Mutating a nanobody against a YbjN domain-containing protein

The surface this nanobody covers is built mostly from beta strands, bordered by loops, and mixes aromatic, aliphatic and charged side chains. It belongs to a YbjN domain-containing protein from Avibacterium, and the sequence here may be just one domain. All structures, and every rise or fall in binding, come from computation and are not confirmed by measurement.

Target sequence: MSNQYTAIELKETLLDQGYREVYIFNEDLVVVKAYGRTYLLGLYPDGDIQILYMLKENSPFSLSKINELNSDYRNASFFTGKDDENTLIVQFTITGLGEKLTPRKVVEGLERADAILRSVDFDDLLD

Starting nanobody: QVQLQESGGGLVQAGGSLRLSCAASGNISSIDIMGWYRQAPGKEREFVAAIIYTGSTNYADSVKGRFTISRDNAKNTVYLQMNSLKPEDTAVYYCASFLGQYWGQGTQVTVSS

Modelled complex:
């Protein structure tokens, strides 16, 4: 009756869809290694799934360039860590709008996250 | 290459407390999920606790309510506060990255009766 995936259910769903490296961190978070990256998938009570990607550099990211980048994407947010300008956090949220996400929607969310990240020149975002 | 350095181990009486620290340096992109494992003599290494960059945690059932993991992201340091220690907590404690790519040297914790 909940729209929320359990971590076990999400892992099984992703393995069934052909993902090979899916790890449960805790009841609310699943780790997926795919497309050459590590993604953190957060499970929310309303059924939304948040996809997080983090990139740490040896130089700070430019907040003004990040702000401009944010205007280019409808379903992604880019920001630095709190008091950690050397870490870029990229956030994607898949919302079911009151319904449980289908396996197809979960996979499409990951594929779109990959496509967006491949479109970004991360070196250009550094100060 | 990531280097992990533990500190804070030692001898303590049952019911006591210790705080372990793990400082990470080097190529730190692989340490967004950090944790503690322990190995008692004659036993397999076991998971104790882990924390991700954003603060979400996981604990082994045997330490829930007694141990608290935390991190300082600016210092790339992870802490394990161990309270209400029991003799069965005696082990070498290892700091490690989540999927076991990097390990510290280990620090001995001994809890006497």
């Amino acid at each position: 009756m909940s729209n929320q995936y359990t971590a076990i259910e999400l892992k099984e769903t992703l393995l069934d869809q052909g993902y090979r490296e899916v790890y449960i961190f805790n009841e609310d978070l699943v780790v997926v290694k795919a497309y050459g990256r590590t993604y953190l998938l957060g499970l929310y009570p309303d059924g939304d799934i948040q996809i997080l990607y983090m990139l740490k550099e040896n130089s700070p990211f430019s907040l003004s360039k990040i702000n401009e980048l944010n205007s280019d994407y409808r379903n992604a947010s880019f920001f630095t860590g709190k008091d950690d300008e050397n870490t870029l956090i990229v956030q994607f949220t898949i919302t079911g709008l009151g319904e449980k996400l289908t396996p197809r929607k979960v996979v499409e969310g990951l594929e779109r996250a990959d496509a967006i990240l491949r479109s970004v020149d991360f070196d250009d975002l550094l100060d | 290459q990531v280097q992990l350095q533990e500190s804070g181990g030692g001898l303590v009486q049952a019911g006591g407390s210790l705080r372990l620290s793990c400082a990470a340096s080097g190529n730190i992109s692989s340490i967004d999920i950090m944790g503690w494992y322990r190995q008692a003599p004659g036993k397999e290494r076991e998971f104790v606790a882990a924390i991700i960059y954003t603060g979400s945690t996981n604990y082994a059932d045997s330490v829930k309510g007694r141990f608290t993991i935390s991190r300082d992201n600016a210092k790339n340091t992870v802490y394990l506060q161990m309270n209400s220690l029991k003799p069965e907590d005696t082990a070498v404690y290892y700091c490690a990255s989540f999927l076991g790519q990097y390990w510290g040297q280990g620090t001995q914790v001994t809890v006497s009766s």

Residues are numbered sequentially along each chain, not by an antibody scheme. All mutations are in the binder. Each round is compared with the baseline, the best design so far, which changes only when a variant improves on it.

Round 1. Good or bad for binding: p.Ile52Leu/p.Leu99Tyr? Result: Bad, by prediction. In the baseline, Ile52 in CDR2 rests against target Phe25, and Leu99 in CDR3 lies against target Tyr23 and Lys33. The variant cannot be placed reliably on the target. Altered branching at 52 or a bulky ring at 99 could spoil the fit, but the two cannot be separated.

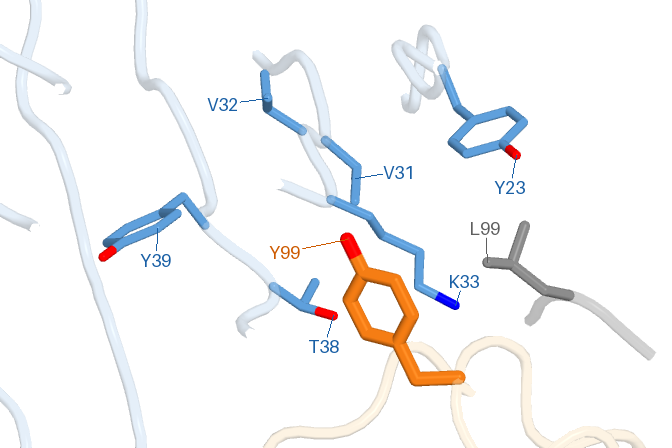
p.Leu99Tyr laid onto the baseline pose near target Tyr23, Val31 and Lys33, with the old side chain gray, the new one orange and target residues blue. Only one of the repeated predictions is pictured each time, with dashes for its possible hydrogen bonds; the description keeps to bonds found in a majority of the models.

Round 2. Should we expect p.Ser56Glu to boost binding? Result: No, expect a decline. Ser56 in CDR2 hydrogen-bonds to target Asn26, and with glutamate no dependable binding mode emerges. A long, charged side chain probably cannot stand in for a small hydroxyl at such close range.

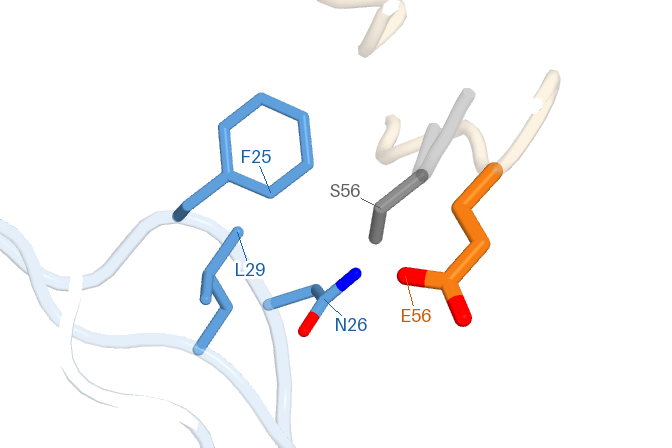
p.Ser56Glu beside target Phe25, Asn26 and Leu29.

Round 3. What does p.Asp32Glu/p.Ile52Met do to the strength of the complex? Result: It is predicted to weaken it. Asp32 in CDR1 only grazes target Met54, while Ile52 sits against target Phe25. The variant's position is uncertain, so its contacts are unknown. Both rounds that replace Ile52 fare worse, hinting that its compact shape matters, though neither changes it alone.

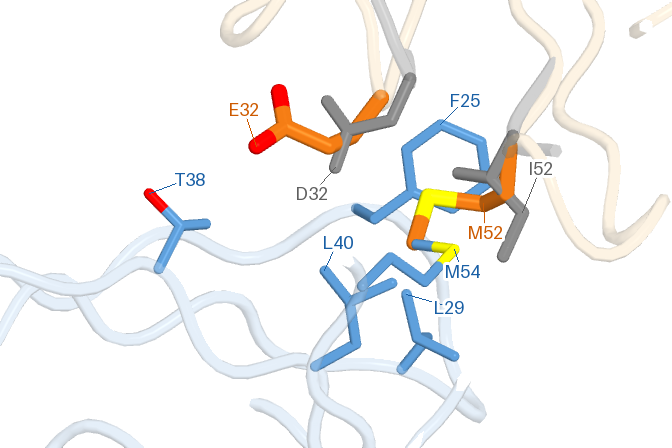
p.Asp32Glu/p.Ile52Met with target Phe25, Leu40 and Met54.

Round 4. For binding to the target, is p.Tyr53Lys an upgrade or a downgrade? Result: A predicted downgrade. The binder's Tyr53, in CDR2, nestles against target Met54, Thr87 and Ile89 and hydrogen-bonds to target Asp84. Lysine might in principle pair with that aspartate, but the variant finds no convincing placement. Losing a broad ring against a largely nonpolar patch is a plausible cause.

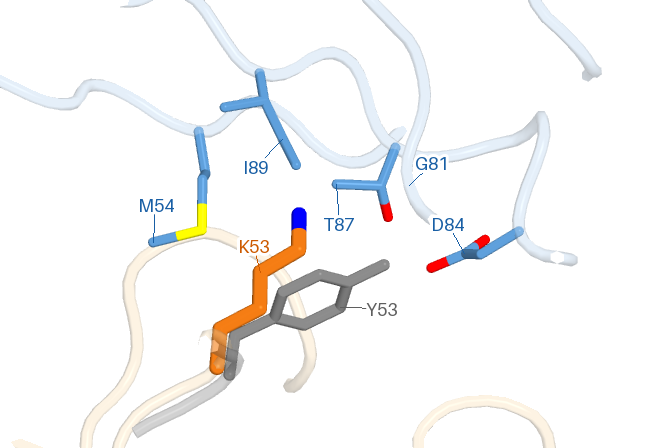
p.Tyr53Lys laid onto the baseline pose among target Met54, Asp84, Thr87 and Ile89.

Round 5. Would you expect p.Phe98Gln to destabilise the complex? Result: No, its stability likely stays about the same, and the baseline stands. Phe98 in CDR3 leans on target Phe25. Gln98 gives up that contact and hydrogen-bonds through its backbone to target Lys33. Binder Leu99 also reaches target Val31, and framework Asn76 meets target Lys56. These gains may offset the lost ring.

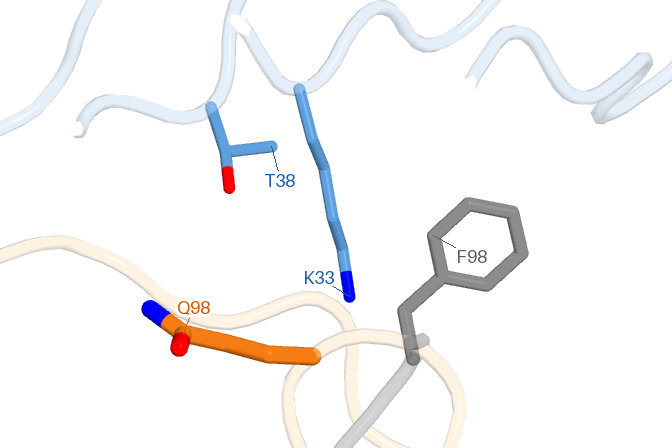
p.Phe98Gln near target Lys33 and Thr38, with the old binder laid onto the new pose.

Round 6. Does p.Ile33Thr/p.Asn58Ile compromise binding relative to the baseline? Result: Yes, the model suggests it does. Ile33 in CDR1 covers target Phe25 and Val31. The binder's Asn58, in CDR2, touches target Phe25 and Asn26 and hydrogen-bonds to the backbone of the former. No trustworthy arrangement is found for the variant. One mutation adds polarity to a greasy contact and the other removes a hydrogen-bonding group, so either could be responsible.

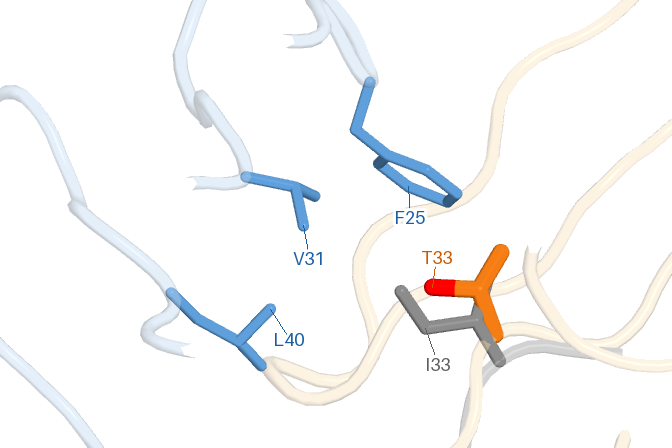
p.Ile33Thr laid onto the baseline pose by target Phe25, Val31 and Leu40.

Round 7. Is p.Asn58Asp/p.Leu99Met good or bad for binding? Result: It is computed to be bad. Aspartate puts a charge where the binder's Asn58 bonds to the backbone of target Phe25. Methionine puts a more flexible chain where Leu99 meets target Tyr23 and Lys33. The variant's docking is unresolved, and this round alone cannot divide the blame.

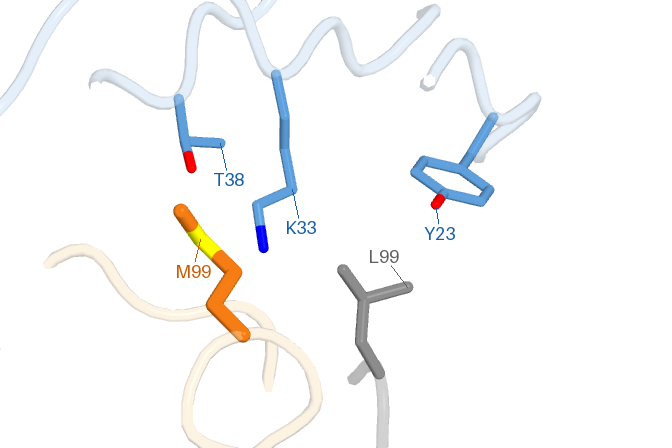
p.Leu99Met laid onto the baseline pose next to target Tyr23, Lys33 and Thr38.

Round 8. Should we expect p.Phe98Trp to boost binding? Result: Yes, a boost is likely. Where phenylalanine contacts only target Phe25, tryptophan spreads over target Tyr23, Ile24, Phe25 and Val31. Binder Ile52 also picks up target Leu29. The larger ring system probably buries more of this hydrophobic face. The variant becomes the baseline.

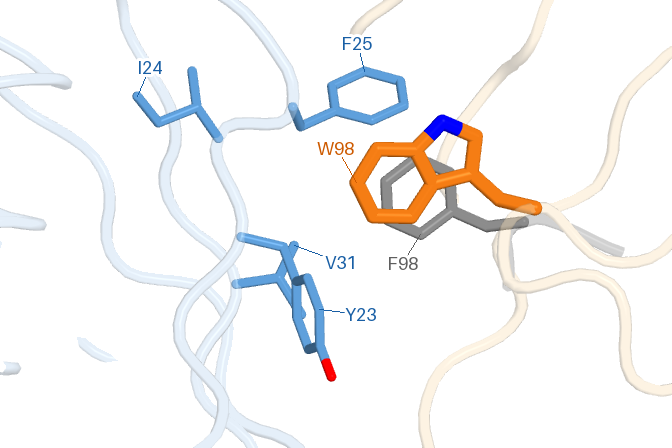
p.Phe98Trp with target Tyr23, Ile24, Phe25 and Val31.

Round 9. What does p.Asn58Asp alone do to the strength of the complex? Result: It greatly weakens the modelled complex. The binder's Asn58 lies against target Phe25 and hydrogen-bonds to its backbone, whereas the aspartate variant has no reliable placement. Asparagine can donate a hydrogen bond to a backbone carbonyl, which neither charged aspartate nor the isoleucine of round 6 can do with its side chain. A missing donor would fit all three rounds at this position.

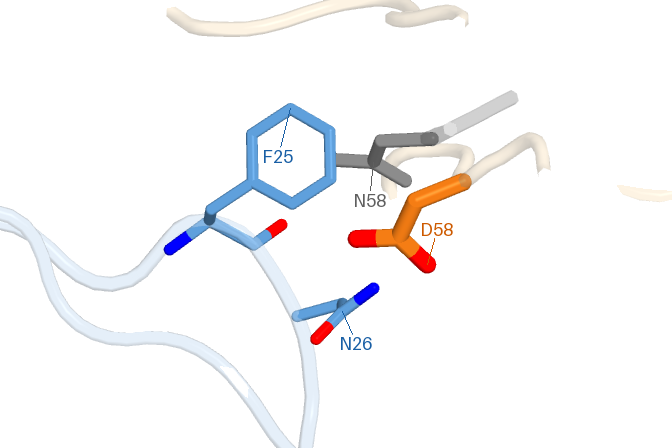
p.Asn58Asp beside target Phe25 and Asn26.

Round 10. Is the p.Tyr53Phe variant an upgrade or a downgrade for binding? Result: A downgrade is predicted. Phenylalanine keeps the contacts with target Met54 and Ile89 and adds target Leu40, but loses target Thr87 and the hydrogen bond to target Asp84. Since only a hydroxyl is removed, that bond probably matters. Together with round 4, this suggests the site needs both a ring and a polar tip.

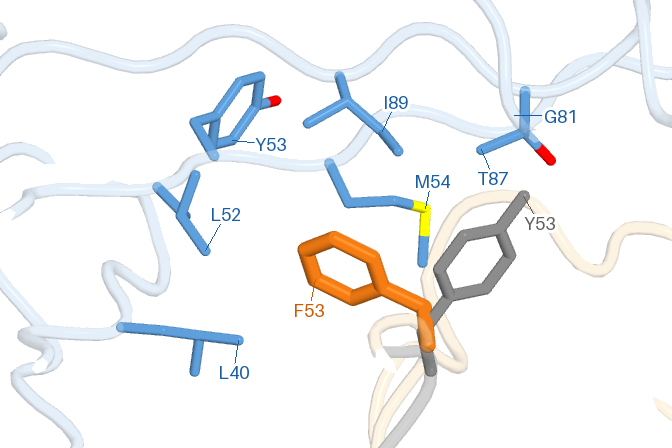
p.Tyr53Phe among target Leu40, Met54, Thr87 and Ile89.

Round 11. Would you expect p.Ser30Ala/p.Ile33Leu to destabilise the complex? Result: No, stability likely changes little, so neither mutation is kept. In CDR1, Ser30 hydrogen-bonds to the backbone of target Met54, while alanine makes no lasting contact. Leu33 retains target Val31 but trades target Phe25 for Leu40. Either both changes are mild or their effects cancel.

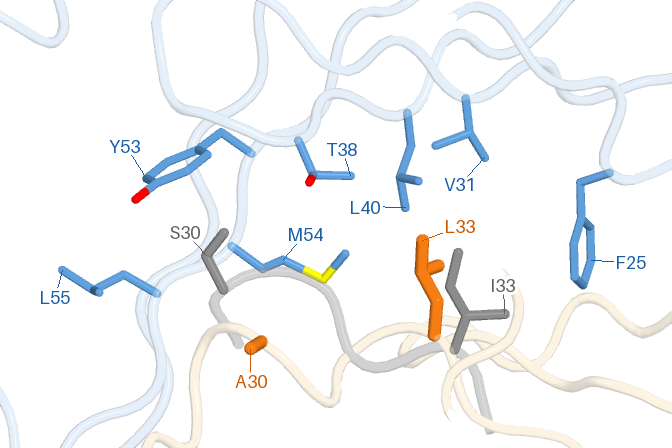
p.Ser30Ala/p.Ile33Leu with target Phe25, Val31, Leu40 and Met54.

Round 12. Does p.Ile33Pro/p.Gln101Glu compromise binding relative to the baseline? Result: No, it is a large predicted improvement. Pro33 keeps isoleucine's contacts with target Phe25 and Val31. In CDR3, Gln101 has no consistent partner, but Glu101 forms a salt bridge with target Lys33. Binder Ser29 also gains a hydrogen bond to the backbone of target Lys56. Charge pairing and a stiffer CDR1 could each help, and neither is tested alone. Both mutations enter the baseline.

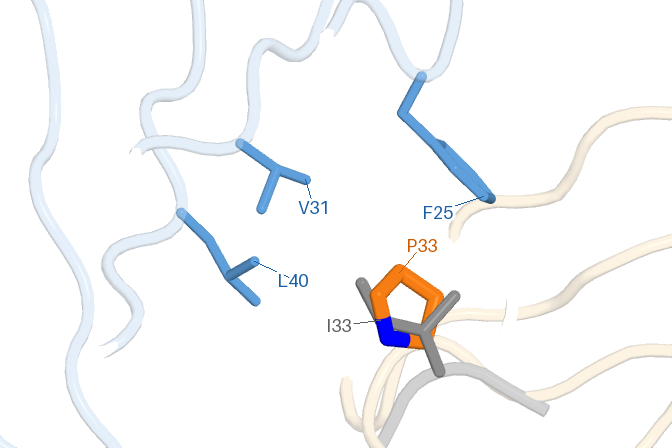
p.Ile33Pro by target Phe25, Val31 and Leu40.

Round 13. Good or bad for binding: p.Thr57Met/p.Trp98Lys? Result: Very bad, by prediction. Thr57 in CDR2 hydrogen-bonds through its backbone to target Asn26, whereas Met57 merely brushes target Phe25 and Asn26. Lys98 exchanges tryptophan's broad packing for a backbone hydrogen bond to target Lys33, as glutamine does in round 5. Binder Leu99 gains target Val31, but binder Ser29 and Asn76 lose their bonds to target Lys56. Losing the large ring probably hurts, though Met57 may share the cost.

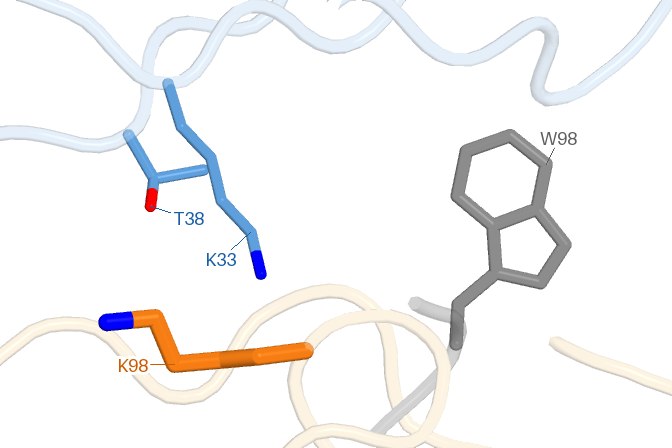
p.Trp98Lys near target Lys33 and Thr38, with the old binder laid onto the new pose.

Round 14. Should we expect p.Ala50Glu to boost binding? Result: No, expect a steep decline. Ala50 in CDR2 sits against target Phe25. Glutamate keeps that contact and also touches and hydrogen-bonds to target Tyr23, while binder Ser56 gains target Phe25 and binder Trp98 gains target Lys33. However, binder Ser56 and Thr57 lose their hydrogen bonds to target Asn26, and binder Ser29 loses its bond to target Lys56. A larger, charged group seems to push the binder off its polar anchors.

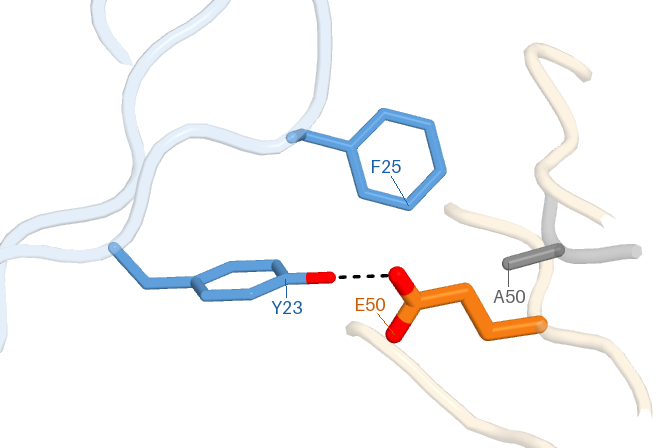
p.Ala50Glu with target Tyr23 and Phe25.

Round 15. What does p.Ile28Leu/p.Ser29Asn do to the strength of the complex? Result: It strengthens it in the model. Both positions lie in CDR1. Leu28 rests on target Lys56 as isoleucine does. Asn29 preserves serine's hydrogen bond to that lysine's backbone and adds packing against target Leu55. The extra contact may explain the gain, but a contribution from leucine cannot be excluded. Both are carried forward.

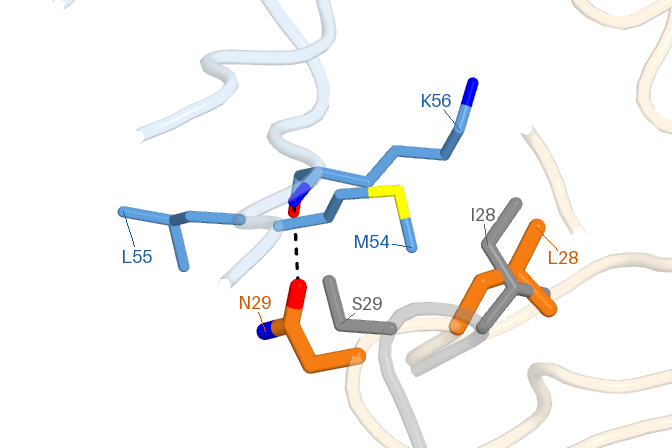
p.Ile28Leu/p.Ser29Asn along target Met54, Leu55 and Lys56.

Round 16. For binding, is p.Ile51Leu an upgrade or a downgrade? Result: A major predicted downgrade. Either side chain at this CDR2 position makes only glancing contact with target Phe25, so the contacts do not explain the drop. Isoleucine may support the loop's shape from within the nanobody.

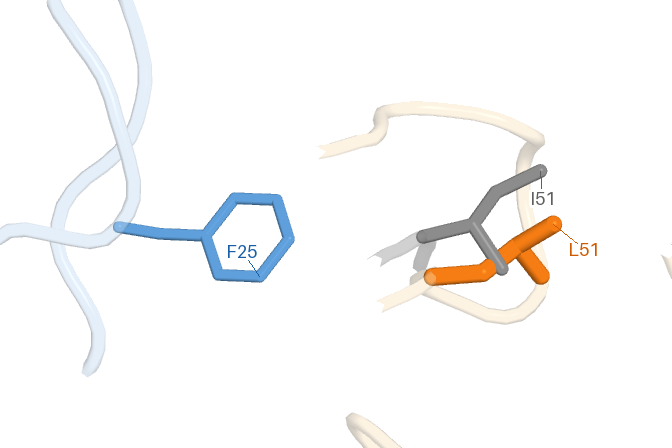
p.Ile51Leu near target Phe25.

Round 17. Would you expect p.Asp32Pro to destabilise the complex? Result: No, the complex is likely much more stable. Asp32 lies against target Met54 in this baseline, while proline has no persistent target contact. The gains appear elsewhere in CDR1: Leu28 forms a backbone-to-backbone hydrogen bond with target Lys56, the Asn29 backbone bonds to target Tyr53, and Ser30 bonds to the backbone of target Thr38. Binder Asn29, Asn73 and Asn76 give up hydrogen bonds to target Lys56. Proline probably holds the loop in a shape better suited to the target's strands. It joins the baseline.

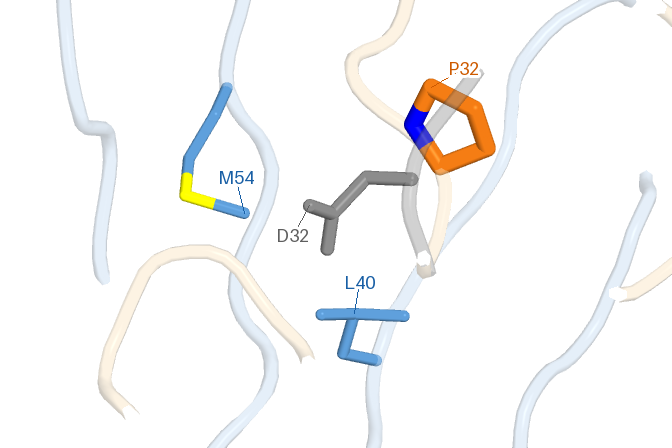
p.Asp32Pro with target Leu40 and Met54.

Round 18. Does p.Ile31Val compromise binding relative to the baseline? Result: No, it is predicted to roughly match it, and isoleucine stays. Both residues at this CDR1 position form a backbone-to-backbone hydrogen bond with target Met54 and touch target Met54 and Leu55. The shorter valine no longer reaches target Lys56, a contact that appears to add little.

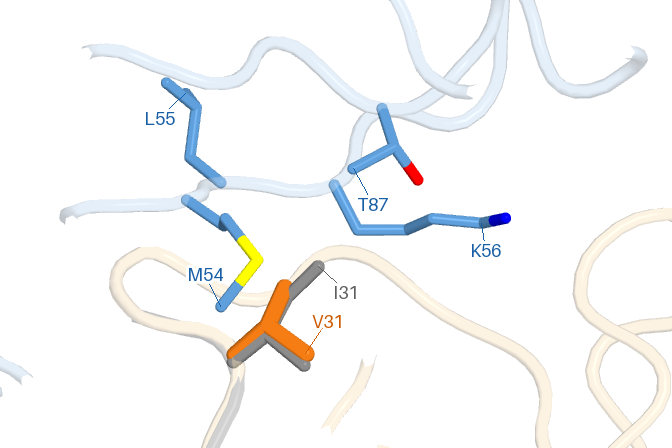
p.Ile31Val beside target Met54, Leu55 and Lys56.

The best design overall comes from round 17 and carries p.Ile28Leu/p.Ser29Asn/p.Asp32Pro/p.Ile33Pro/p.Phe98Trp/p.Gln101Glu. It is predicted to bind far better than the starting nanobody, and its interface is modelled with confidence.

Final nanobody: QVQLQESGGGLVQAGGSLRLSCAASGNLNSIPPMGWYRQAPGKEREFVAAIIYTGSTNYADSVKGRFTISRDNAKNTVYLQMNSLKPEDTAVYYCASWLGEYWGQGTQVTVSS

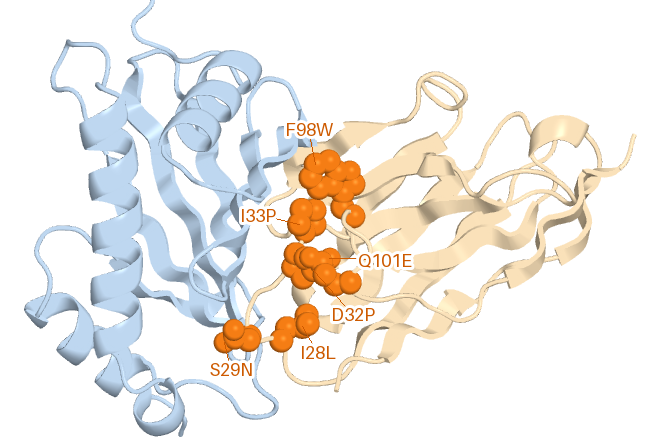
The whole final complex, with the target pale blue, the binder pale orange and side chains that differ from the start as orange spheres.

What does this target want from a binder? The predictions favor nonpolar cover around target Phe25: a large aromatic at binder position 98, a small residue at 50, and Pro33 and Ile52 alongside. Nearby, they favor Ser56, the Thr57 backbone and a hydrogen-bond donor at binder position 58 to hold target Phe25 and Asn26. The binder's Tyr53 supplies a ring for target Met54 and Ile89 and a hydroxyl for target Asp84. Target Lys33 is met by binder Leu99 and an acidic Glu101, although the salt bridge's benefit is never isolated.

In CDR1, the predictions favor prolines at 32 and 33 and backbone hydrogen bonds from Leu28 and Ile31 to target Lys56 and Met54, with polar Asn29 and Ser30 between them. Either isoleucine or valine serves at 31. The changes to avoid, on these predictions, are acidic side chains at binder positions 50, 56 and 58, loss of the ring or hydroxyl at 53, and even the conservative swap of Ile51 for leucine.